Engineer: The target is a rhodanese-related sulfurtransferase from Paenibacillus, possibly just one domain of it. Its sequence is MFFAYMIAAMLLVYAYRRWVPIHGLKLMKCSELTQAKKDHPNLKVLDVRDVSEYTACHLKESVNISLGRLPFVWDKELSTEDEVIIVTPNRSEGLLAARKLKKVGFKSLFYLTDDCHSCTSSR

The starting design is a 94-residue minibinder: SPKEKKIAELRAQQAIIRIKMTFQINEIYEAADDIGFLLKDMVEDYNSAKGISKEDAENYNALLDELAEKFEIFEELFDEHASLAEQVEEVKNQ

Predicted structure:
Amino acid sequence: MFFAYMIAAMLLVYAYRRWVPIHGLKLMKCSELTQAKKDHPNLKVLDVRDVSEYTACHLKESVNISLGRLPFVWDKELSTEDEVIIVTPNRSEGLLAARKLKKVGFKSLFYLTDDCHSCTSSR
Amino acid sequence: SPKEKKIAELRAQQAIIRIKMTFQINEIYEAADDIGFLLKDMVEDYNSAKGISKEDAENYNALLDELAEKFEIFEELFDEHASLAEQVEEVKNQ
């Protein structure tokens, strides 16, 4: 039935957007961050938390651009040639940010989940 | 049979339109996500007495226009699918 197909499609696309990994997106652990900075000298750390969350807790030497402003202002802090670690409080927001950056031409993306209870040595 | 072949061709075209509609659903979700996250930032600026910037307001309005356009594309695909369904019924009734 056509309507049943459309409902199923909406649910599957919603789930896909939240859970399915992006091709070429690499997971990174906090323990790997110091070595990654040595291995990738053109590495940028992008924190996509809103300003209040970022001010309260963030990794040192990170750039803050909220998810809401990212589509409009990413080029003020980043270039598509940069290697970027996306720092998020959760995986779904990390995937959303990565999709936005990949759509505009970024080729080397990593993501790292920071819930402010880990990565303490990197603050 | 020529009749059955024509019906199969029309149904194949409908299947292609359903795939395009599925991709268009993703486009709509993307625009909706952009709107929701920007609105959250604007509400925080308002609540903190920073005020909503002109840039955020303009970008928000542009996102609303973009979402409306994406819904128009979806409606066109829906209408095309419905038109093919009518053509199938016309062929069956010949």

What is the site like?

Analyst: All structures and binding effects here come from calculation, with nothing measured. The target offers a hydrophobic helix face running from Phe2 to Tyr14, basic residues including Arg17, Arg18, Lys100 and Lys103, and a loop from Ser66 to Arg69 beside Phe72. The binder's first helix makes most of the contacts, and its second reaches the target's Phe2, Met6, Arg69 and Phe72.

Engineer: With the starting design as the baseline, what does D33R do?

Analyst: Predicted affinity falls. The binder's Asp33 forms salt bridges with the target's Arg17 and Arg18, whereas arginine only rests against the target's Leu96. Hydrogen bonds to the target's Tyr5 also go, though a salt bridge to its Lys76 appears. A positive charge probably fits poorly beside two arginines.

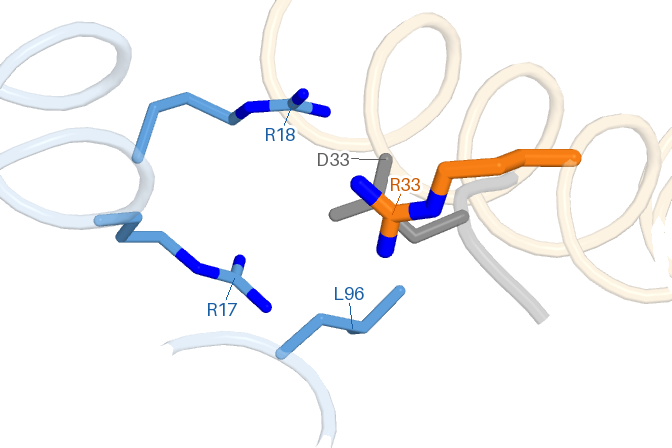
D33R near the target's Arg17, Arg18 and Leu96, with the old side chain gray, the new one orange and target residues blue. The close-ups each come from a single predicted structure, whose polar contacts are dashed; the discussion ignores those that don't recur across predictions.

Engineer: What about L38G/D56N/N59L/L63F?

Analyst: The calculation strongly disfavors it. The binder's Leu59 and Phe63 keep contact with the target's Phe72 and add Arg69 and Gly68 respectively, but its Gly38 hardly reaches Gly68. The target's Arg69 loses its salt bridges to binder positions 45 and 56, with Asn56 offering a hydrogen bond instead. Lost charge pairing and a helix-loosening glycine could both contribute.

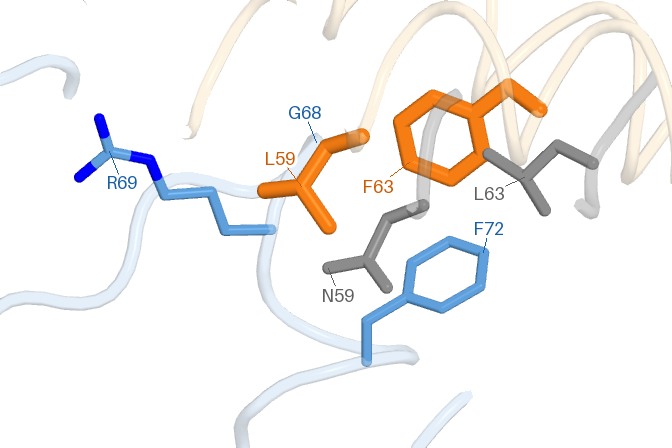
L63F and N59L beside the target's Gly68, Arg69 and Phe72.

Engineer: And N59S alone?

Analyst: It is predicted to be harmful. Asparagine and serine both lie against the target's Phe72, so the contacts offer no clear explanation. Serine may simply cover less of the ring.

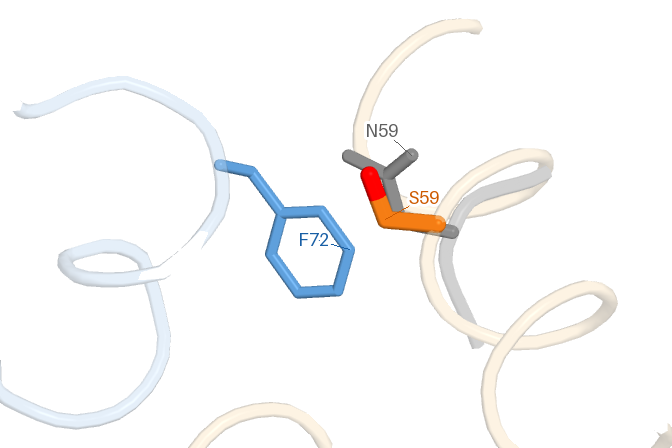
N59S next to the target's Phe72.

Engineer: How does M21H/L38E/E44K/F78L fare?

Analyst: This design comes out behind in the prediction. The binder's Lys44 turns a like-charge encounter with the target's Asp50 into a salt bridge, and its His21 and Leu78 keep the old partners. However, its Glu38 only grazes the target's loop, and its Asp41 and Asp45 lose hold of the target's Arg69. One new charge pair apparently cannot offset the rest.

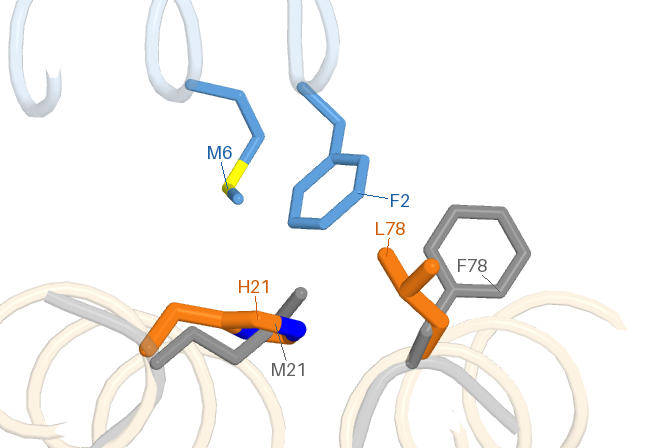
M21H and F78L by the target's Phe2 and Met6.

Engineer: What happens with R18A on the binder?

Analyst: It is predicted to be harmless, with no real gain, so the baseline stays. Alanine gives up arginine's contact with the target's Phe2 but keeps the packing and backbone hydrogen bond with Tyr5. The long side chain seems dispensable.

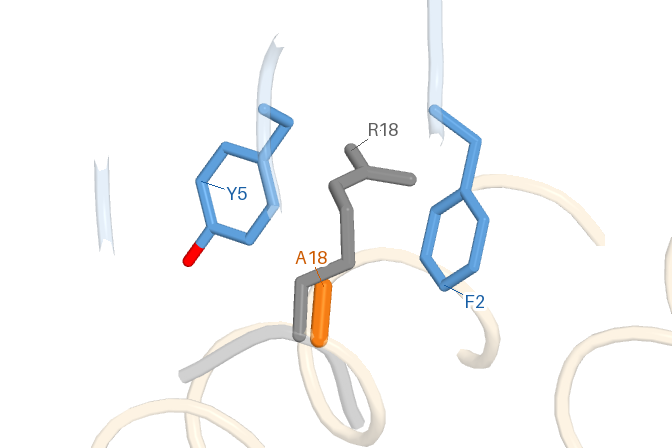
R18A with the target's Phe2 and Tyr5.

Engineer: What does N26D change?

Analyst: Predicted affinity rises, and this design becomes the baseline. The binder's Asn26 sits against the target's Val13 and hydrogen-bonds to its Arg17. Aspartate, nearly identical in shape, keeps the Val13 contact and makes a salt bridge with Arg17. It likely gains by adding attraction without needing more room.

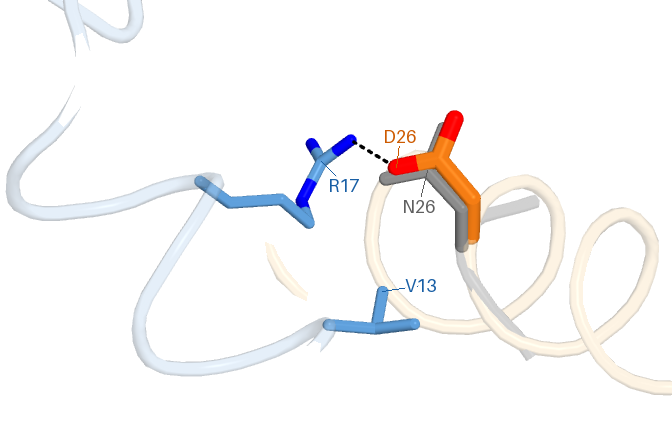
N26D beside the target's Val13 and Arg17.

Engineer: With Asp26 in the binder, what about E58K?

Analyst: The prediction is essentially unchanged, and the replacement is not kept. Neither side chain has a lasting contact with the target, which may be why the charge reversal is tolerated.

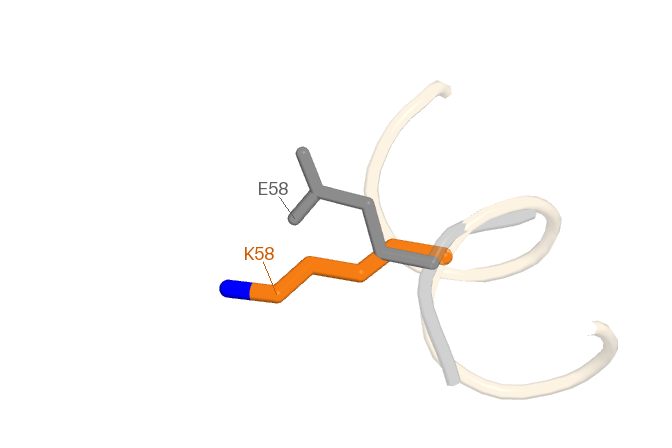
E58K, with no target residue near enough to be drawn.

Engineer: And E30Q?

Analyst: The calculation disfavors it. In this baseline, the binder's Glu30 forms salt bridges with the target's Arg17 and Lys100. Glutamine instead lies against the target's Lys103 and hydrogen-bonds to it. With the size so similar, the missing charge is the likely cause.

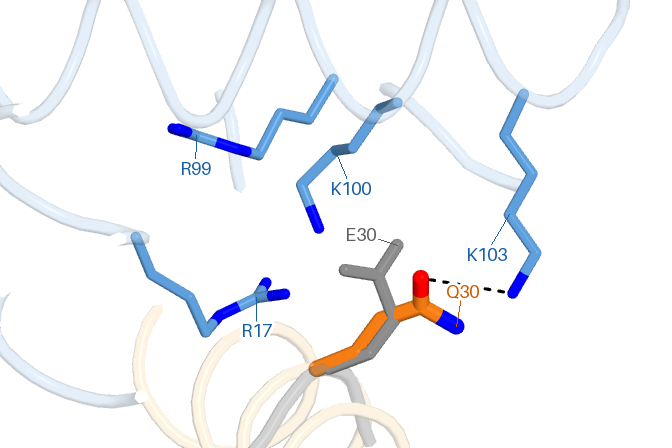
E30Q among the target's Arg17, Arg99, Lys100 and Lys103.

Engineer: What comes of T22N/Y29F/E30Q/F37L?

Analyst: Predicted affinity falls sharply. The binder's Tyr29 lies across the target's Met10, Val13, Tyr14 and Arg17 and hydrogen-bonds to the Met10 backbone. Phenylalanine, lacking the hydroxyl, keeps only packing with Met10. The binder's Asn22 loses the bond to the target's Tyr5, its Gln30 again lacks salt bridges, and its Leu37 keeps the target's Leu67 but loses Glu93 and Leu96. E30Q is unfavorable alone, but the other shares cannot be separated.

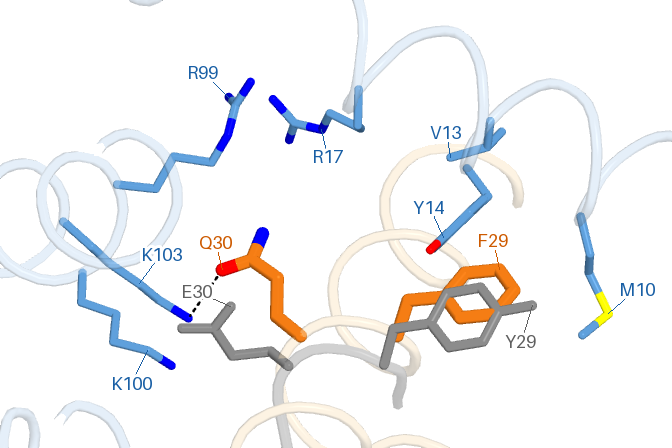
Y29F and E30Q with the target's Met10, Val13, Tyr14, Arg17, Arg99, Lys100 and Lys103.

Engineer: How about E27K?

Analyst: That replacement is predicted to be damaging. The binder's Glu27 pairs with the target's Lys103, while lysine finds no stable partner. Charge reversal seems to matter here because it removes a salt bridge.

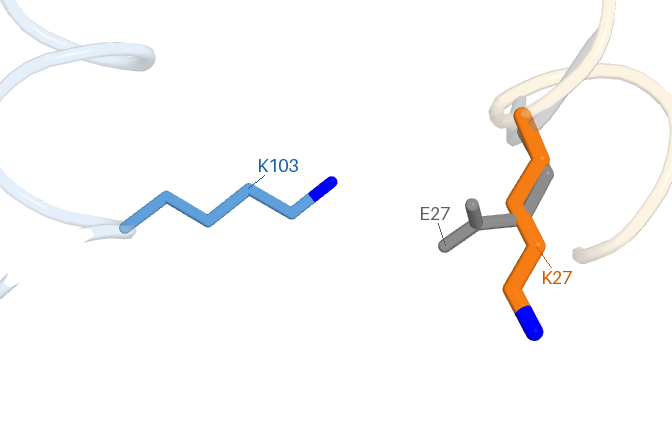
E27K near the target's Lys103.

Engineer: What does E27Q/D34Q/D41E/D56E give?

Analyst: It trails the baseline in the prediction. The binder's Gln27 scarcely meets the target's Lys103. Its Gln34 trades a salt bridge with the target's Lys100 for hydrogen bonds to that lysine and the backbone of Leu67 and Gly68. Its Glu41 gains a salt bridge to the target's Arg69, but binder positions 45 and 56 lose theirs. The new bonds apparently do not repay the lost charge pairs.

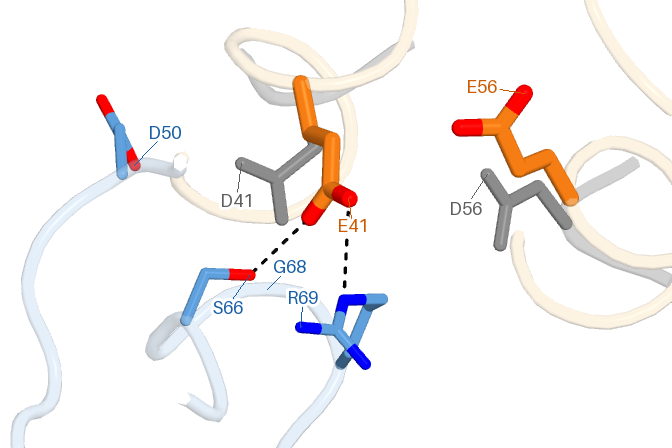
D41E and D56E around the target's Asp50, Ser66, Gly68 and Arg69.

Engineer: And E30Q/F37I/E44D/L63I?

Analyst: The design comes out far behind in the prediction, and it cannot be placed reliably on the target, so its contacts are unknown. It removes the charge of the binder's Glu30, shortens its Glu44, and puts isoleucine where its Phe37 and Leu63 meet the target's Leu96 and Phe72. Isoleucine branches close to the backbone and might fit poorly, but that is conjecture.

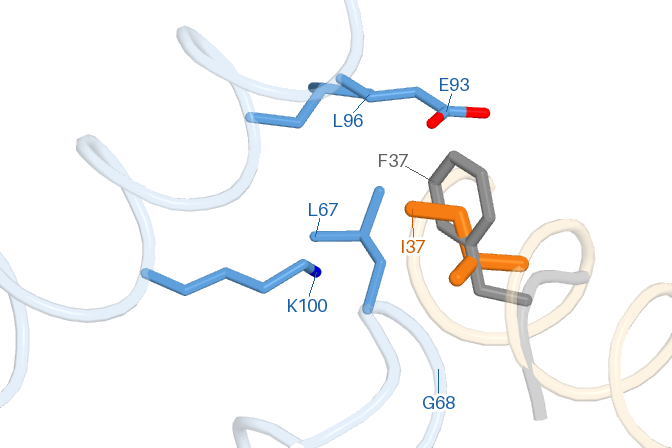
F37I with the target's Leu67, Gly68, Glu93, Leu96 and Lys100.

Engineer: What is the result for R18A/L38F/D56E/H81F?

Analyst: Predicted affinity drops. The binder's Phe38 adds contact with the target's Phe72, and its Phe81 meets the target's Phe2 as histidine does. But its Glu56 only brushes the target's Arg69, where aspartate makes a salt bridge, and its Asp41 no longer packs there. Since R18A alone is neutral, the disturbance around Arg69 is a plausible cause.

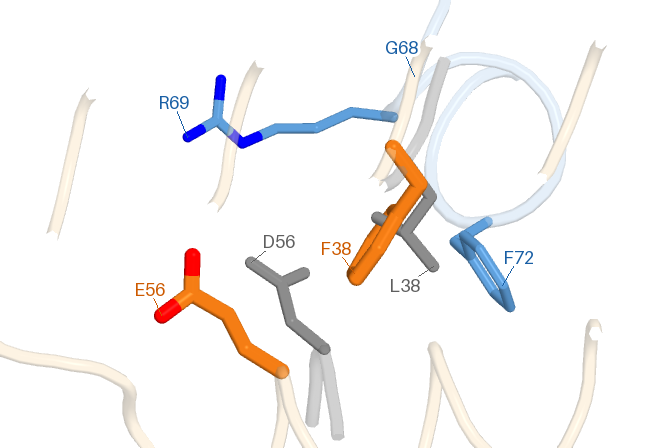
L38F and D56E by the target's Gly68, Arg69 and Phe72.

Engineer: How does R18Q/F71L/E75A/F78W do?

Analyst: It is favored by the calculation, and all four replacements enter the baseline. The binder's Trp78 reaches the target's Phe3 as well as Phe2, where phenylalanine meets only Phe2. Its Gln18 keeps arginine's contacts, its Leu71 and Ala75 stay off the interface, and its Asp26 now also packs against the target's Arg17. Broader aromatic contact could explain the gain, but no design isolates it.

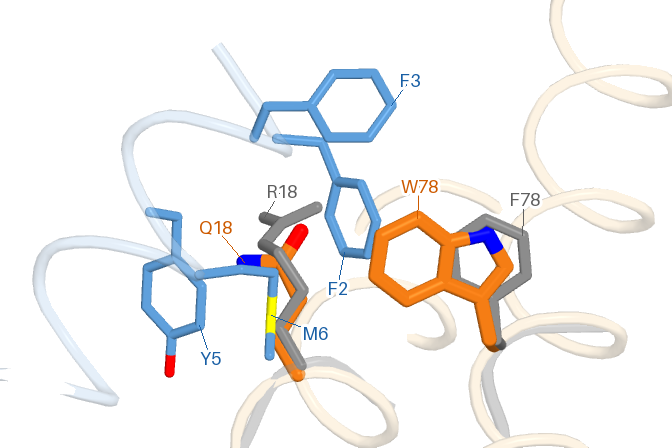
R18Q and F78W with the target's Phe2, Phe3, Tyr5 and Met6.

Engineer: From that baseline, what about D33E/E44H/D45E/H81M?

Analyst: It is predicted to be very damaging. The binder's Glu33 keeps the salt bridge to the target's Arg17 but loses Arg18. Its His44 gives up glutamate's contacts with the target's Asp50 and Ser52, while its Glu45 and Met81 keep their partners. Side-chain length may matter at position 33, although these losses only partly explain so large a drop.

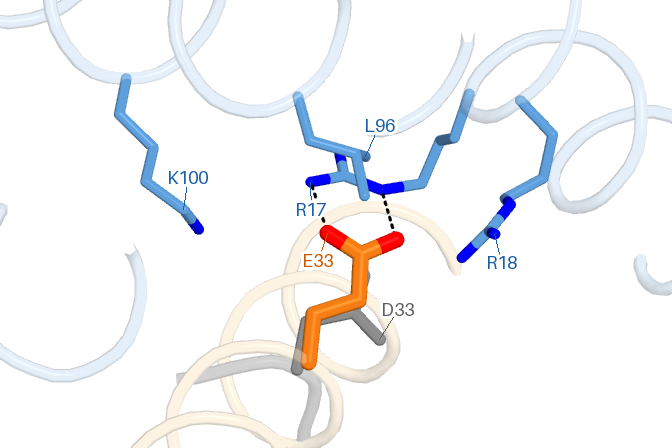
D33E near the target's Arg17, Arg18, Leu96 and Lys100.

Engineer: And Q18M/M21R/L38I/E44Q?

Analyst: The calculation disfavors this design. The binder's Gln44 hydrogen-bonds to the target's Asp50, removing the like-charge pairing but losing Ser52, and its Ile38 still meets the target's Gly68. Its Arg21 largely abandons methionine's packing on the target's Phe2 and Met6, its Met18 loses Phe2, and hydrogen bonds to the target's Tyr5 disappear. A charged residue at 21 probably suits this hydrophobic face poorly.

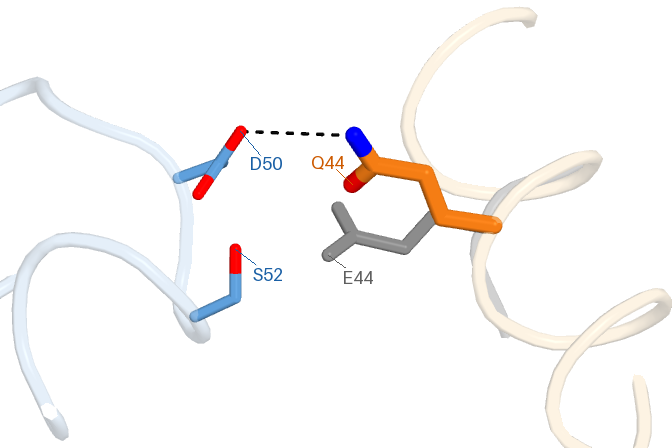
E44Q beside the target's Asp50 and Ser52.

Engineer: What does F37Q do?

Analyst: Predicted affinity declines. The binder's Phe37 spans the target's Leu67, Glu93 and Leu96, while glutamine touches only Leu67. The binder's Glu27 also loses its salt bridge to the target's Lys103. A broad nonpolar ring seems to fill this spot better than a slim polar chain.

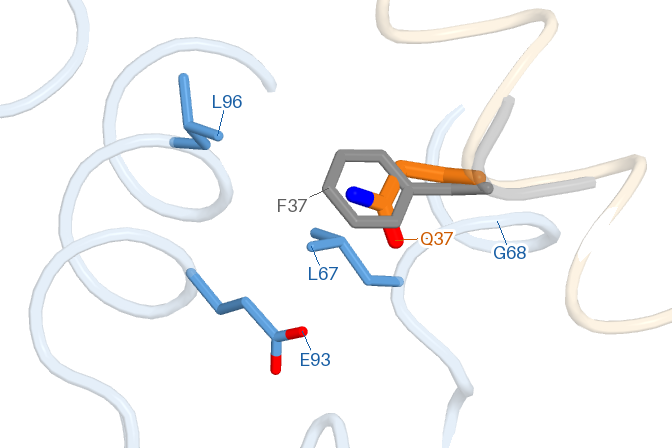
F37Q among the target's Leu67, Gly68, Glu93 and Leu96.

Engineer: Which design is best overall?

Analyst: The one carrying R18Q/N26D/F71L/E75A/F78W, which comes out ahead of the start and has a confidently predicted interface: SPKEKKIAELRAQQAIIQIKMTFQIDEIYEAADDIGFLLKDMVEDYNSAKGISKEDAENYNALLDELAEKLEIFAELWDEHASLAEQVEEVKNQ

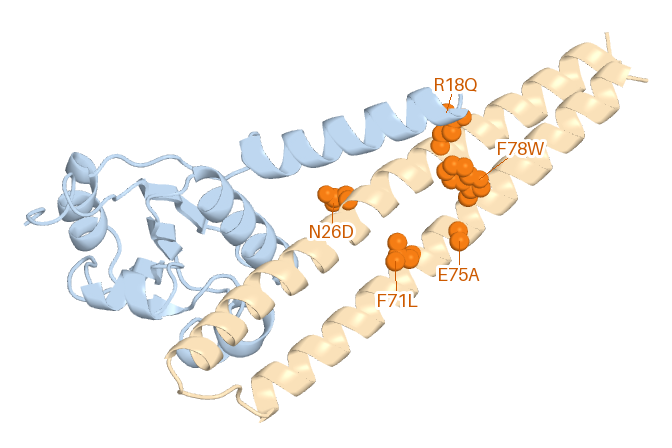
The final complex, with the target pale blue, the binder pale orange and side chains that differ from the start as orange spheres.

Engineer: So what does this target want from a binder?

Analyst: The predictions favor acids facing its basic residues. Single replacements support the binder's Asp26, Glu27, Glu30 and Asp33, opposite the target's Arg17, Arg18, Lys100 and Lys103. Evidence for the binder's Asp34 by Lys100, and its Asp45 and Asp56 by Arg69, comes only from combined replacements.

They also favor phenylalanine at binder position 37, and asparagine over serine at 59. Less certainly, the target's hydrophobic helix suits the binder's Met21, Tyr29 and Trp78, with Thr22 hydrogen-bonding to the target's Tyr5. Binder positions 18 and 58 appear more forgiving.

The predictions argue against neutralizing or reversing the interface acids, shrinking the ring at binder position 37, and adding contacts at the expense of existing salt bridges, especially those to the target's Arg69.